The target is the HTH-type transcriptional activator AllS from Vibrio, possibly a single domain of it.

Target sequence: MLICPRLDTLPHDVKVETLGSISFIWVAATDHYVHKRRGVFDEEARLKYRIIAISDTAREQPPLSVNILHKQPRMTVTTMAAKCEALVDGLGIGTLPKQVADAYIEQGKLRLIDGTDTRTSELVLAWRRNKMGEAKSWCIQYLKKHWHMI

Starting minibinder sequence: SNYKHIDLFVPITDEDELLEFIKKLIAIFFRDGDDDDDDGIIFIHIMLLNGDDAFLDIDLKTKKATAEFYKPNGPNKTESFDEKSVSKYRN

Backbone model:
Amino acid sequence: MLICPRLDTLPHDVKVETLGSISFIWVAATDHYVHKRRGVFDEEARLKYRIIAISDTAREQPPLSVNILHKQPRMTVTTMAAKCEALVDGLGIGTLPKQVADAYIEQGKLRLIDGTDTRTSELVLAWRRNKMGEAKSWCIQYLKKHWHMI
Amino acid sequence: SNYKHIDLFVPITDEDELLEFIKKLIAIFFRDGDDDDDDGIIFIHIMLLNGDDAFLDIDLKTKKATAEFYKPNGPNKTESFDEKSVSKYRN
Repeated sequence: MLICPRLDTLPHDVKVETLGSISFIWVAATDHYVHKRRGVFDEEARLKYRIIAISDTAREQPPLSVNILHKQPRMTVTTMAAKCEALVDGLGIGTLPKQVADAYIEQGKLRLIDGTDTRTSELVLAWRRNKMGEAKSWCIQYLKKHWHMI
Repeated sequence: SNYKHIDLFVPITDEDELLEFIKKLIAIFFRDGDDDDDDGIIFIHIMLLNGDDAFLDIDLKTKKATAEFYKPNGPNKTESFDEKSVSKYRN
């Protein structure tokens, strides 16, 4: 079972359930030198800055690495808490869920990187055609209910 | 499957509500297993919309689980669970 942004192409033996949507914004520490640049934050501009990325698995296959350019310097952390700490400490740039980032921006600890867009992704649960167990079914219904209440 | 990894974004910010969610999820996994598999390990990374994390490690064979809680710049905590500690959440 995997919760990830919606994919354009799925293998024929995979089923998908949409759980909700989440928006991500590009941020860095308020005094990070990225904020001295001007213009569009394209791929070439991004390559100049270390990205802070979360490793999604201890065992393999991190789905969140889609935001990393192949030549971009990077620092990998294992938790969102550590990503927030590294961003606040000015160790790099990265994306956060808008709700998480906005709290730090209100505190003056992080700042939106000028020239970036908010990216909204659907959160989907993908699984093979195997019968879904009760725990996963309960978890899906719980998350769908609570996500709509936000 | 020998291992299962689940990533969740969870819209919970209250610690007591989060703990209730975790206990219920563990209890159902202990009761029913996962996708007709009842002797594997389920790893769940919970990411909260307040920037906190929890990591669940659920052993279906031994029916023991742990949760590790992470806060930015805060102390980390670990809690352990077994069938007795989650028994009221089986239903």

All structures and binding outcomes here are computer predictions, and none has been measured.

The first candidate changes proline 11 to arginine, leucine 48 to isoleucine and proline 72 to leucine. With these mutations in place, predicted binding falls sharply. In the starting design, our baseline, the binder's loop residue Pro11 rests against the target's His146, Trp147 and Ile150. Pro72 touches target Ala81, while Leu48 only grazes Met80 and Val100. The candidate has no reliable bound pose, so its new contacts are unknown. Replacing prolines may loosen both loops.

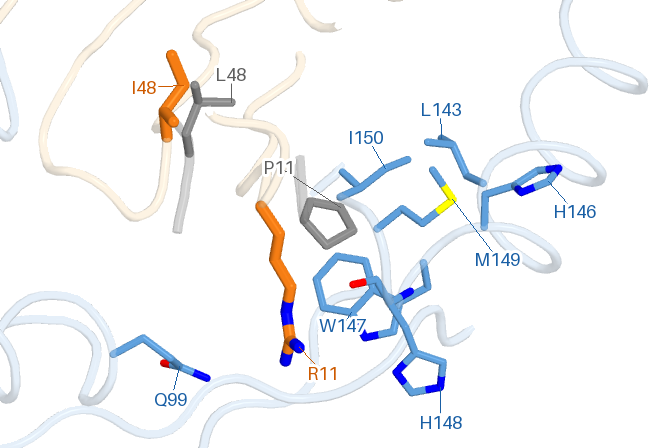
Proline 11 to arginine and leucine 48 to isoleucine, with old side chains gray, new ones orange, and target residues including Gln99, His146, Trp147 and Ile150 blue. Dashes in these pictures mark polar contacts in a single prediction; the description keeps to bonds found in a majority of the models.

The next candidate combines proline 11 to valine, aspartate 32 to alanine and proline 72 to leucine. In their presence, predicted binding appears greatly diminished. The same prolines go, along with the helix residue Asp32, which lies against target Glu134, and the model cannot place the binder with confidence. Valine is small and nonpolar, but lacks the ring that restrains proline's backbone. Still, no single mutation can be blamed.

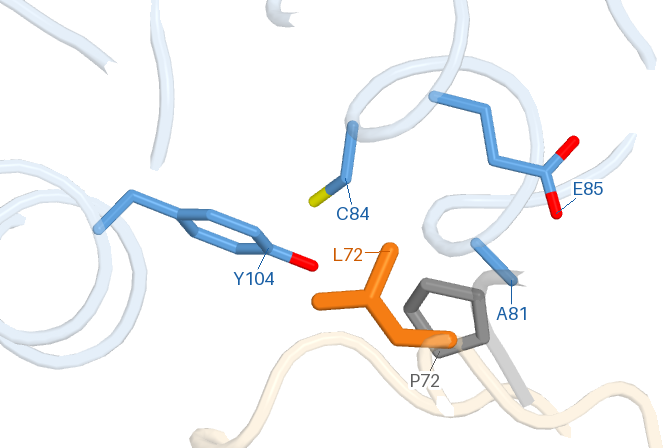
Proline 72 to leucine near target Ala81, Cys84, Glu85 and Tyr104, with the variant laid onto the earlier pose.

Now take aspartate 32 to serine, aspartate 53 to glutamate and lysine 71 to arginine. I'd call this set a predicted loser for binding the target. Binder Asp53, on the third strand, sits against target Thr79 and Met80 and hydrogen bonds to the backbone of Met80 and Ala81. Glutamate's extra carbon could spoil that geometry, although no dependable pose emerges to show it. Asp32's contact with Glu134 and Lys71's faint ones with Ala81 and Glu85 are also at stake.

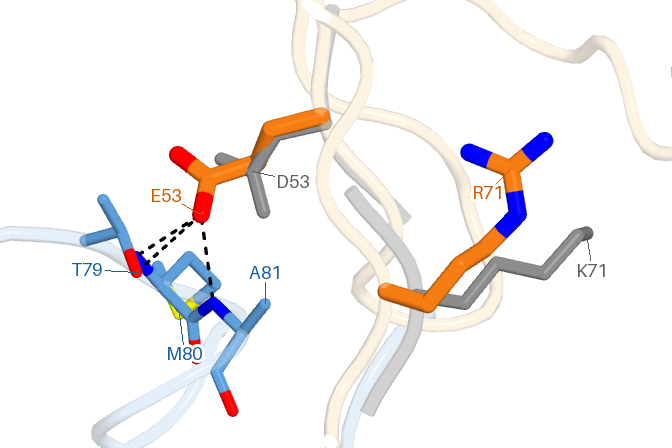
Aspartate 53 to glutamate and lysine 71 to arginine, shown with target Thr79, Met80 and Ala81.

With aspartate 7 to asparagine alone, predicted binding falls. Binder Asp7, on the first strand, merely brushes target Ile3, and the mutation removes a charge while keeping nearly the same shape. Yet the bound arrangement becomes uncertain. The contacts don't explain this result.

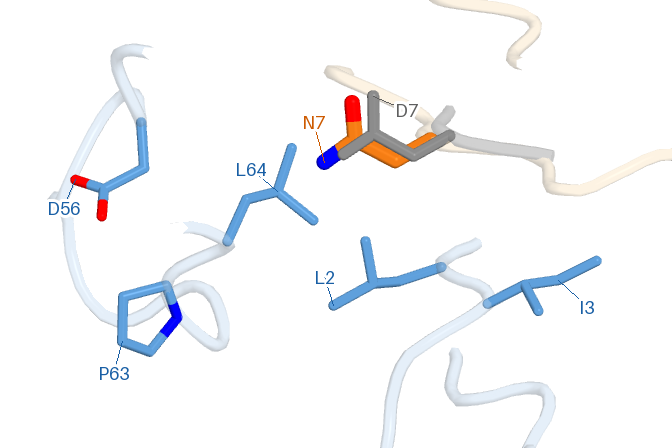
Aspartate 7 to asparagine among target Leu2, Ile3, Asp56, Pro63 and Leu64.

When asparagine 73 changes to leucine, modelled binding appears diminished. This binder loop residue lies against target Glu85 and hydrogen bonds to it through its own backbone. Leucine could keep a backbone bond in principle, but it may favor a different loop shape or sit poorly beside a carboxylate. The pose is too doubtful to tell.

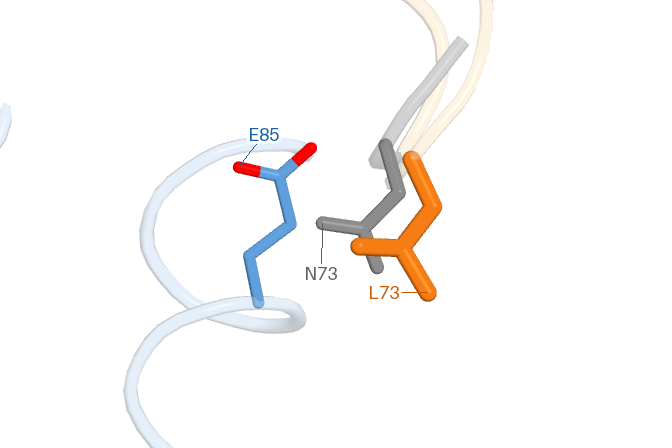
Asparagine 73 to leucine beside target Glu85.

I'd call isoleucine 6 to valine a loser for predicted binding. Ile6, on the binder's first strand, touches target Met1, and valine is shorter by a methyl group. No trustworthy pose remains. Lost nonpolar contact is one possibility, though such sensitivity to a small change also suggests a fragile starting interface.

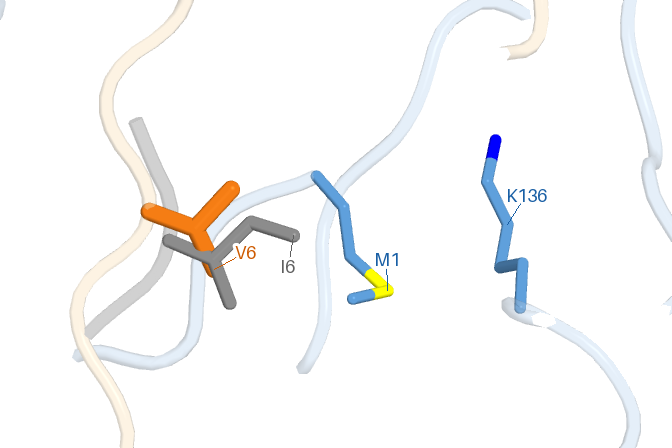
Isoleucine 6 to valine with target Met1 and Lys136.

With isoleucine 6 to valine and leucine 25 to valine together, predicted binding falls. Leu25, on the binder's first helix, leans on target Trp138. Valine has less reach and is less comfortable in a helix, and the complex is again poorly defined. Since the position 6 mutation is unfavorable by itself, we cannot assign a separate cost to position 25.

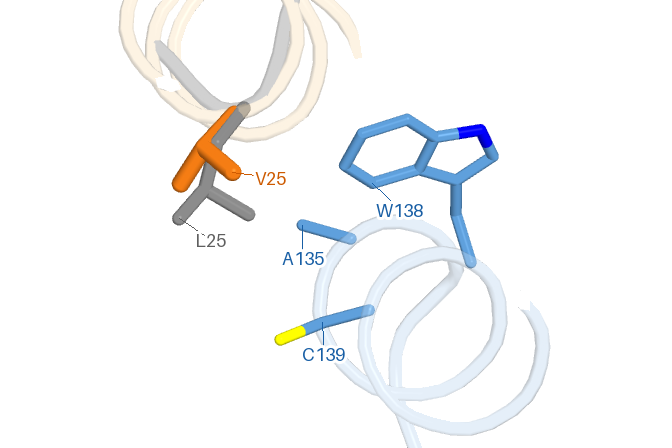
Leucine 25 to valine near target Ala135, Trp138 and Cys139, with the variant laid onto the earlier pose.

In the presence of proline 11 to leucine, arginine 31 to serine and histidine 45 to asparagine, computed binding appears much diminished. Binder Arg31 has only glancing contact with target Glu134, as does His45 with Ile54, Thr78 and Thr79, and the candidate finds no convincing pose. Arginine, valine and leucine at position 11 have now all accompanied large losses. That suggests proline's compact ring suits the His146 and Trp147 surface, although it is never replaced alone.

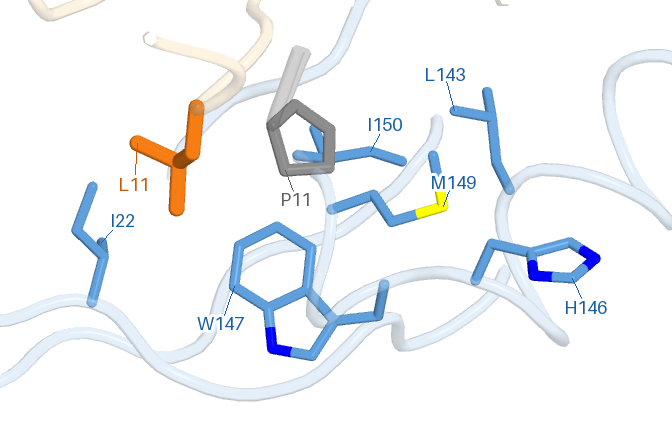
Proline 11 to leucine among target residues including Leu143, His146, Trp147 and Ile150.

I'd call phenylalanine 21 to alanine a heavy loser for predicted binding. From the binder's first helix, Phe21 presses against target Trp138 and Tyr142. Alanine leaves only a methyl group, and the model no longer settles on a pose. Because this mutation comes alone, it is good evidence that the ring matters, probably by covering those aromatic side chains.

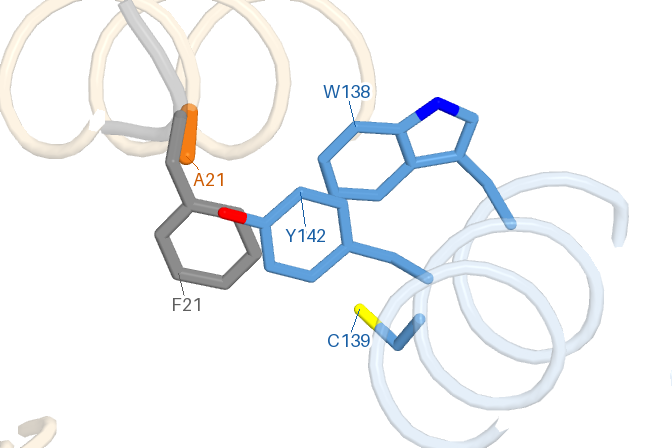
Phenylalanine 21 to alanine facing target Trp138, Cys139 and Tyr142.

With histidine 5 to tyrosine in place, predicted binding stays about level. His5, on the binder's first strand, touches target Thr57, whereas tyrosine meets Arg59. Elsewhere, binder Leu49 gains target Ile150 and binder Phe9 loses target Phe24. These look like even trades, and the starting design remains the baseline.

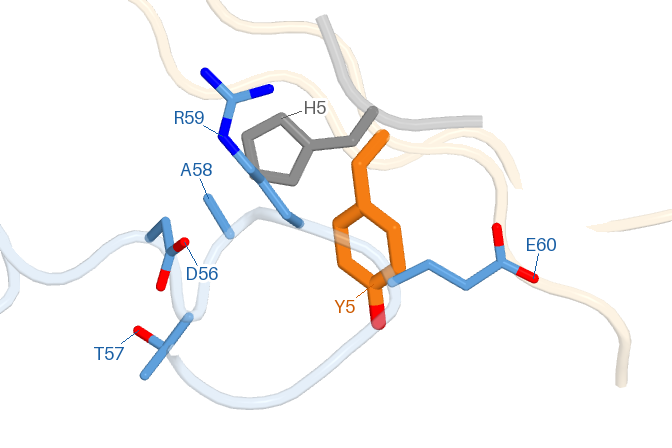
Histidine 5 to tyrosine beside target residues Asp56 through Glu60.

Once phenylalanine 55 becomes lysine, predicted binding appears greatly enhanced. Phe55, on the binder's third strand, rests against target Thr79. Lysine instead hydrogen bonds to the backbone of Thr78, so this polar loop seems better served by a flexible donor than by an aromatic ring. The gain comes despite the loss of a salt bridge between binder Asp34 and target Lys136. This candidate becomes the baseline.

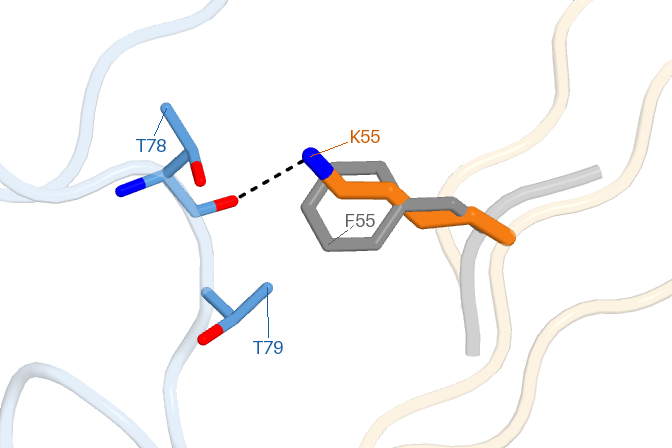
Phenylalanine 55 to lysine next to target Thr78 and Thr79.

The following candidate adds phenylalanine 9 to leucine and isoleucine 28 to leucine. I'd call the pair a predicted winner for binding the target. In the baseline, the strand residue Phe9 touches target Ile22, Phe24, Leu64, Met80, Pro97 and Trp147. Leucine keeps just Ile22 and Trp147, but its backbone now hydrogen bonds to Trp147. Helix position 28 stays against Ala135 and Trp138.

Binder Leu8 and Phe21 also reach target Cys139, and the Asp34 salt bridge returns. Binder Arg31 loses a salt bridge to Glu134, while Asp32 moves clear of that same negative charge. A smaller residue 9 may let the binder seat better, and leucine suits helices, so either mutation could be responsible. Both enter the baseline.

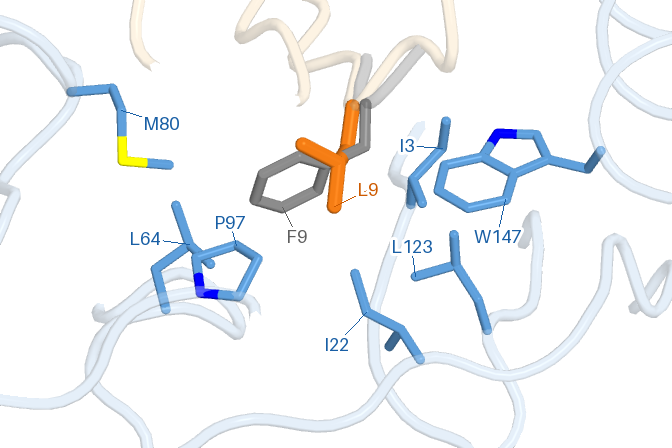
Phenylalanine 9 to leucine among target residues including Ile22, Leu64, Met80, Pro97 and Trp147.

With aspartate 7 to asparagine, leucine 18 to asparagine and arginine 31 to lysine in place, predicted binding rises. In this baseline, binder Asp7 sits near target Asp56, and asparagine removes that like-charge pairing while making only light contacts. Position 18 has no consistent target contact before or after. Lys31 lies against target Glu134 and forms a salt bridge where arginine only skimmed it. Binder Leu28 and Asp32 add contacts around Gly133 and Glu134, including a hydrogen bond to the target's backbone, while His5, Leu8 and Asp34 give up contacts.

Recall that asparagine 7 alone lowers predicted binding in the starting design. Its effect may depend on context, or its companions may outweigh it. All three mutations are carried forward.

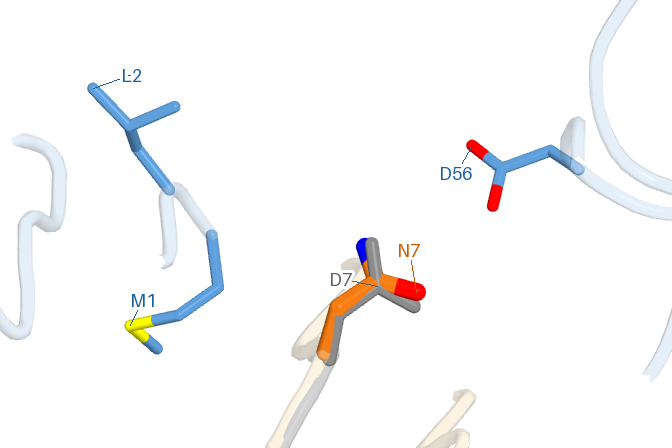
Aspartate 7 to asparagine near target Met1, Leu2 and Asp56.

In the presence of leucine 48 to glutamate and aspartate 53 to leucine, modelled binding appears severely diminished, with no credible pose. Leucine's side chain cannot make Asp53's hydrogen bonds to the backbone of target Met80 and Ala81. Glutamate, meanwhile, puts charge at a strand position that grazes target Val100 and may support the binder's fold. Both replacements of Asp53 fit a need for a short hydrogen-bond acceptor, though neither is tested alone.

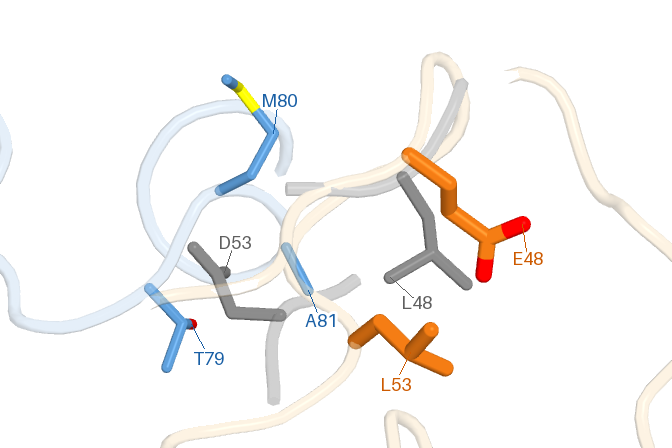
Aspartate 53 to leucine and leucine 48 to glutamate, shown with target Thr79, Met80 and Ala81.

I'd call glutamate 17 to aspartate with aspartate 57 to glutamate neutral for predicted binding. The shorter helix residue 17 loses its hydrogen bond to target Tyr142, and strand position 57 has no lasting target contact either way. Binder Asp32 loses its bonds to the target's backbone, but Leu8, Leu25 and Asp35 gain contacts with target Ile3, Ala135 and Lys131, respectively. The changes apparently offset each other, and the baseline stays.

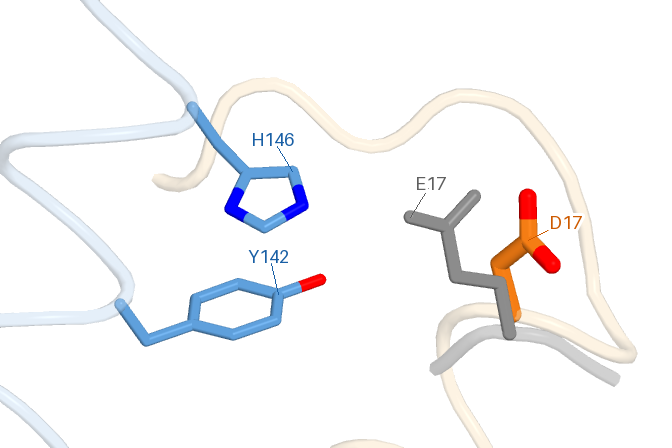
Glutamate 17 to aspartate near target Tyr142 and His146.

With tyrosine 70 to glycine in place, predicted binding falls. Tyr70, on the binder's fourth strand, covers target Thr79, whereas glycine makes only a faint contact with Ala81. Binder Lys31 also loosens against Glu134, and Asp32 loses its bond to Ala135's backbone. Removing the ring probably costs contact surface, and glycine may weaken the strand too. The baseline is kept.

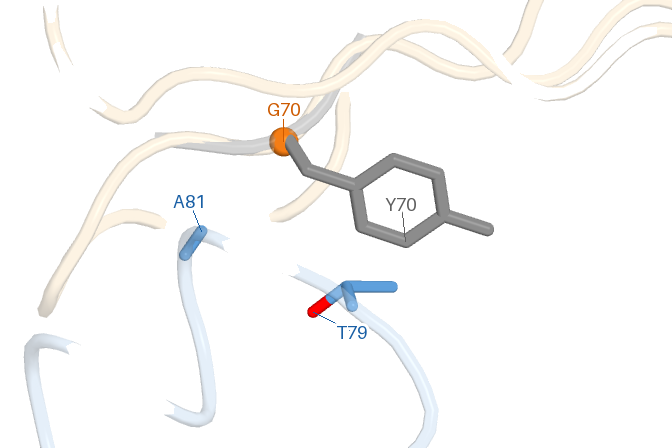
Tyrosine 70 to glycine beside target Thr79 and Ala81.

The best design overall carries Asn7, Leu9, Asn18, Leu28, Lys31 and Lys55. It has a confidently modelled interface and is predicted to bind far better than the starting design.

Final sequence: SNYKHINLLVPITDEDENLEFIKKLIALFFKDGDDDDDDGIIFIHIMLLNGDDAKLDIDLKTKKATAEFYKPNGPNKTESFDEKSVSKYRN

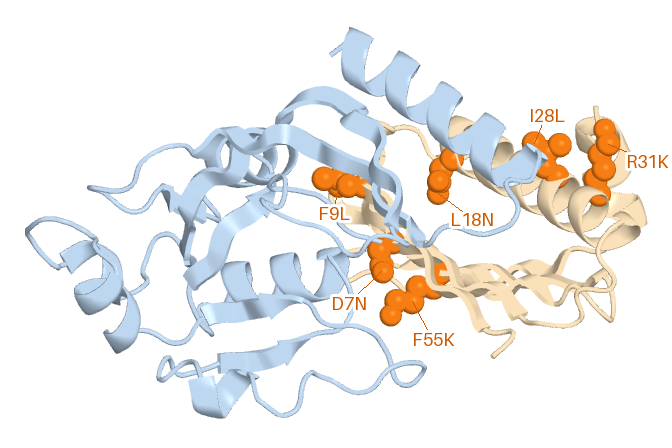
The whole final complex, with the target pale blue, the binder pale orange and side chains that differ from the start as orange spheres.

The predictions favor nonpolar cover for the target surface running from Ala135 to Trp147. The binder supplies an aromatic ring at 21 against Trp138 and Tyr142, leucines at 25 and 28 against Trp138, and Leu9 and Pro11 against Trp147. At the edge of this surface, Lys31 complements target Glu134, though its separate contribution is untested.

Around target Thr78 to Ala81, the predictions favor hydrogen bonds to the backbone, from a short acceptor at binder position 53 and a long donor at 55. Lys55 is the clearest single improvement. Tyr70 adds a ring over Thr79, and Asn73 suits the loop facing Glu85.

They argue against stripping the rings from 21 or 70, putting leucine at 73 and, at least in the starting design, shortening Ile6. More tentatively, since those mutations come in groups, they argue against replacing Pro11, Pro72 or Asp53.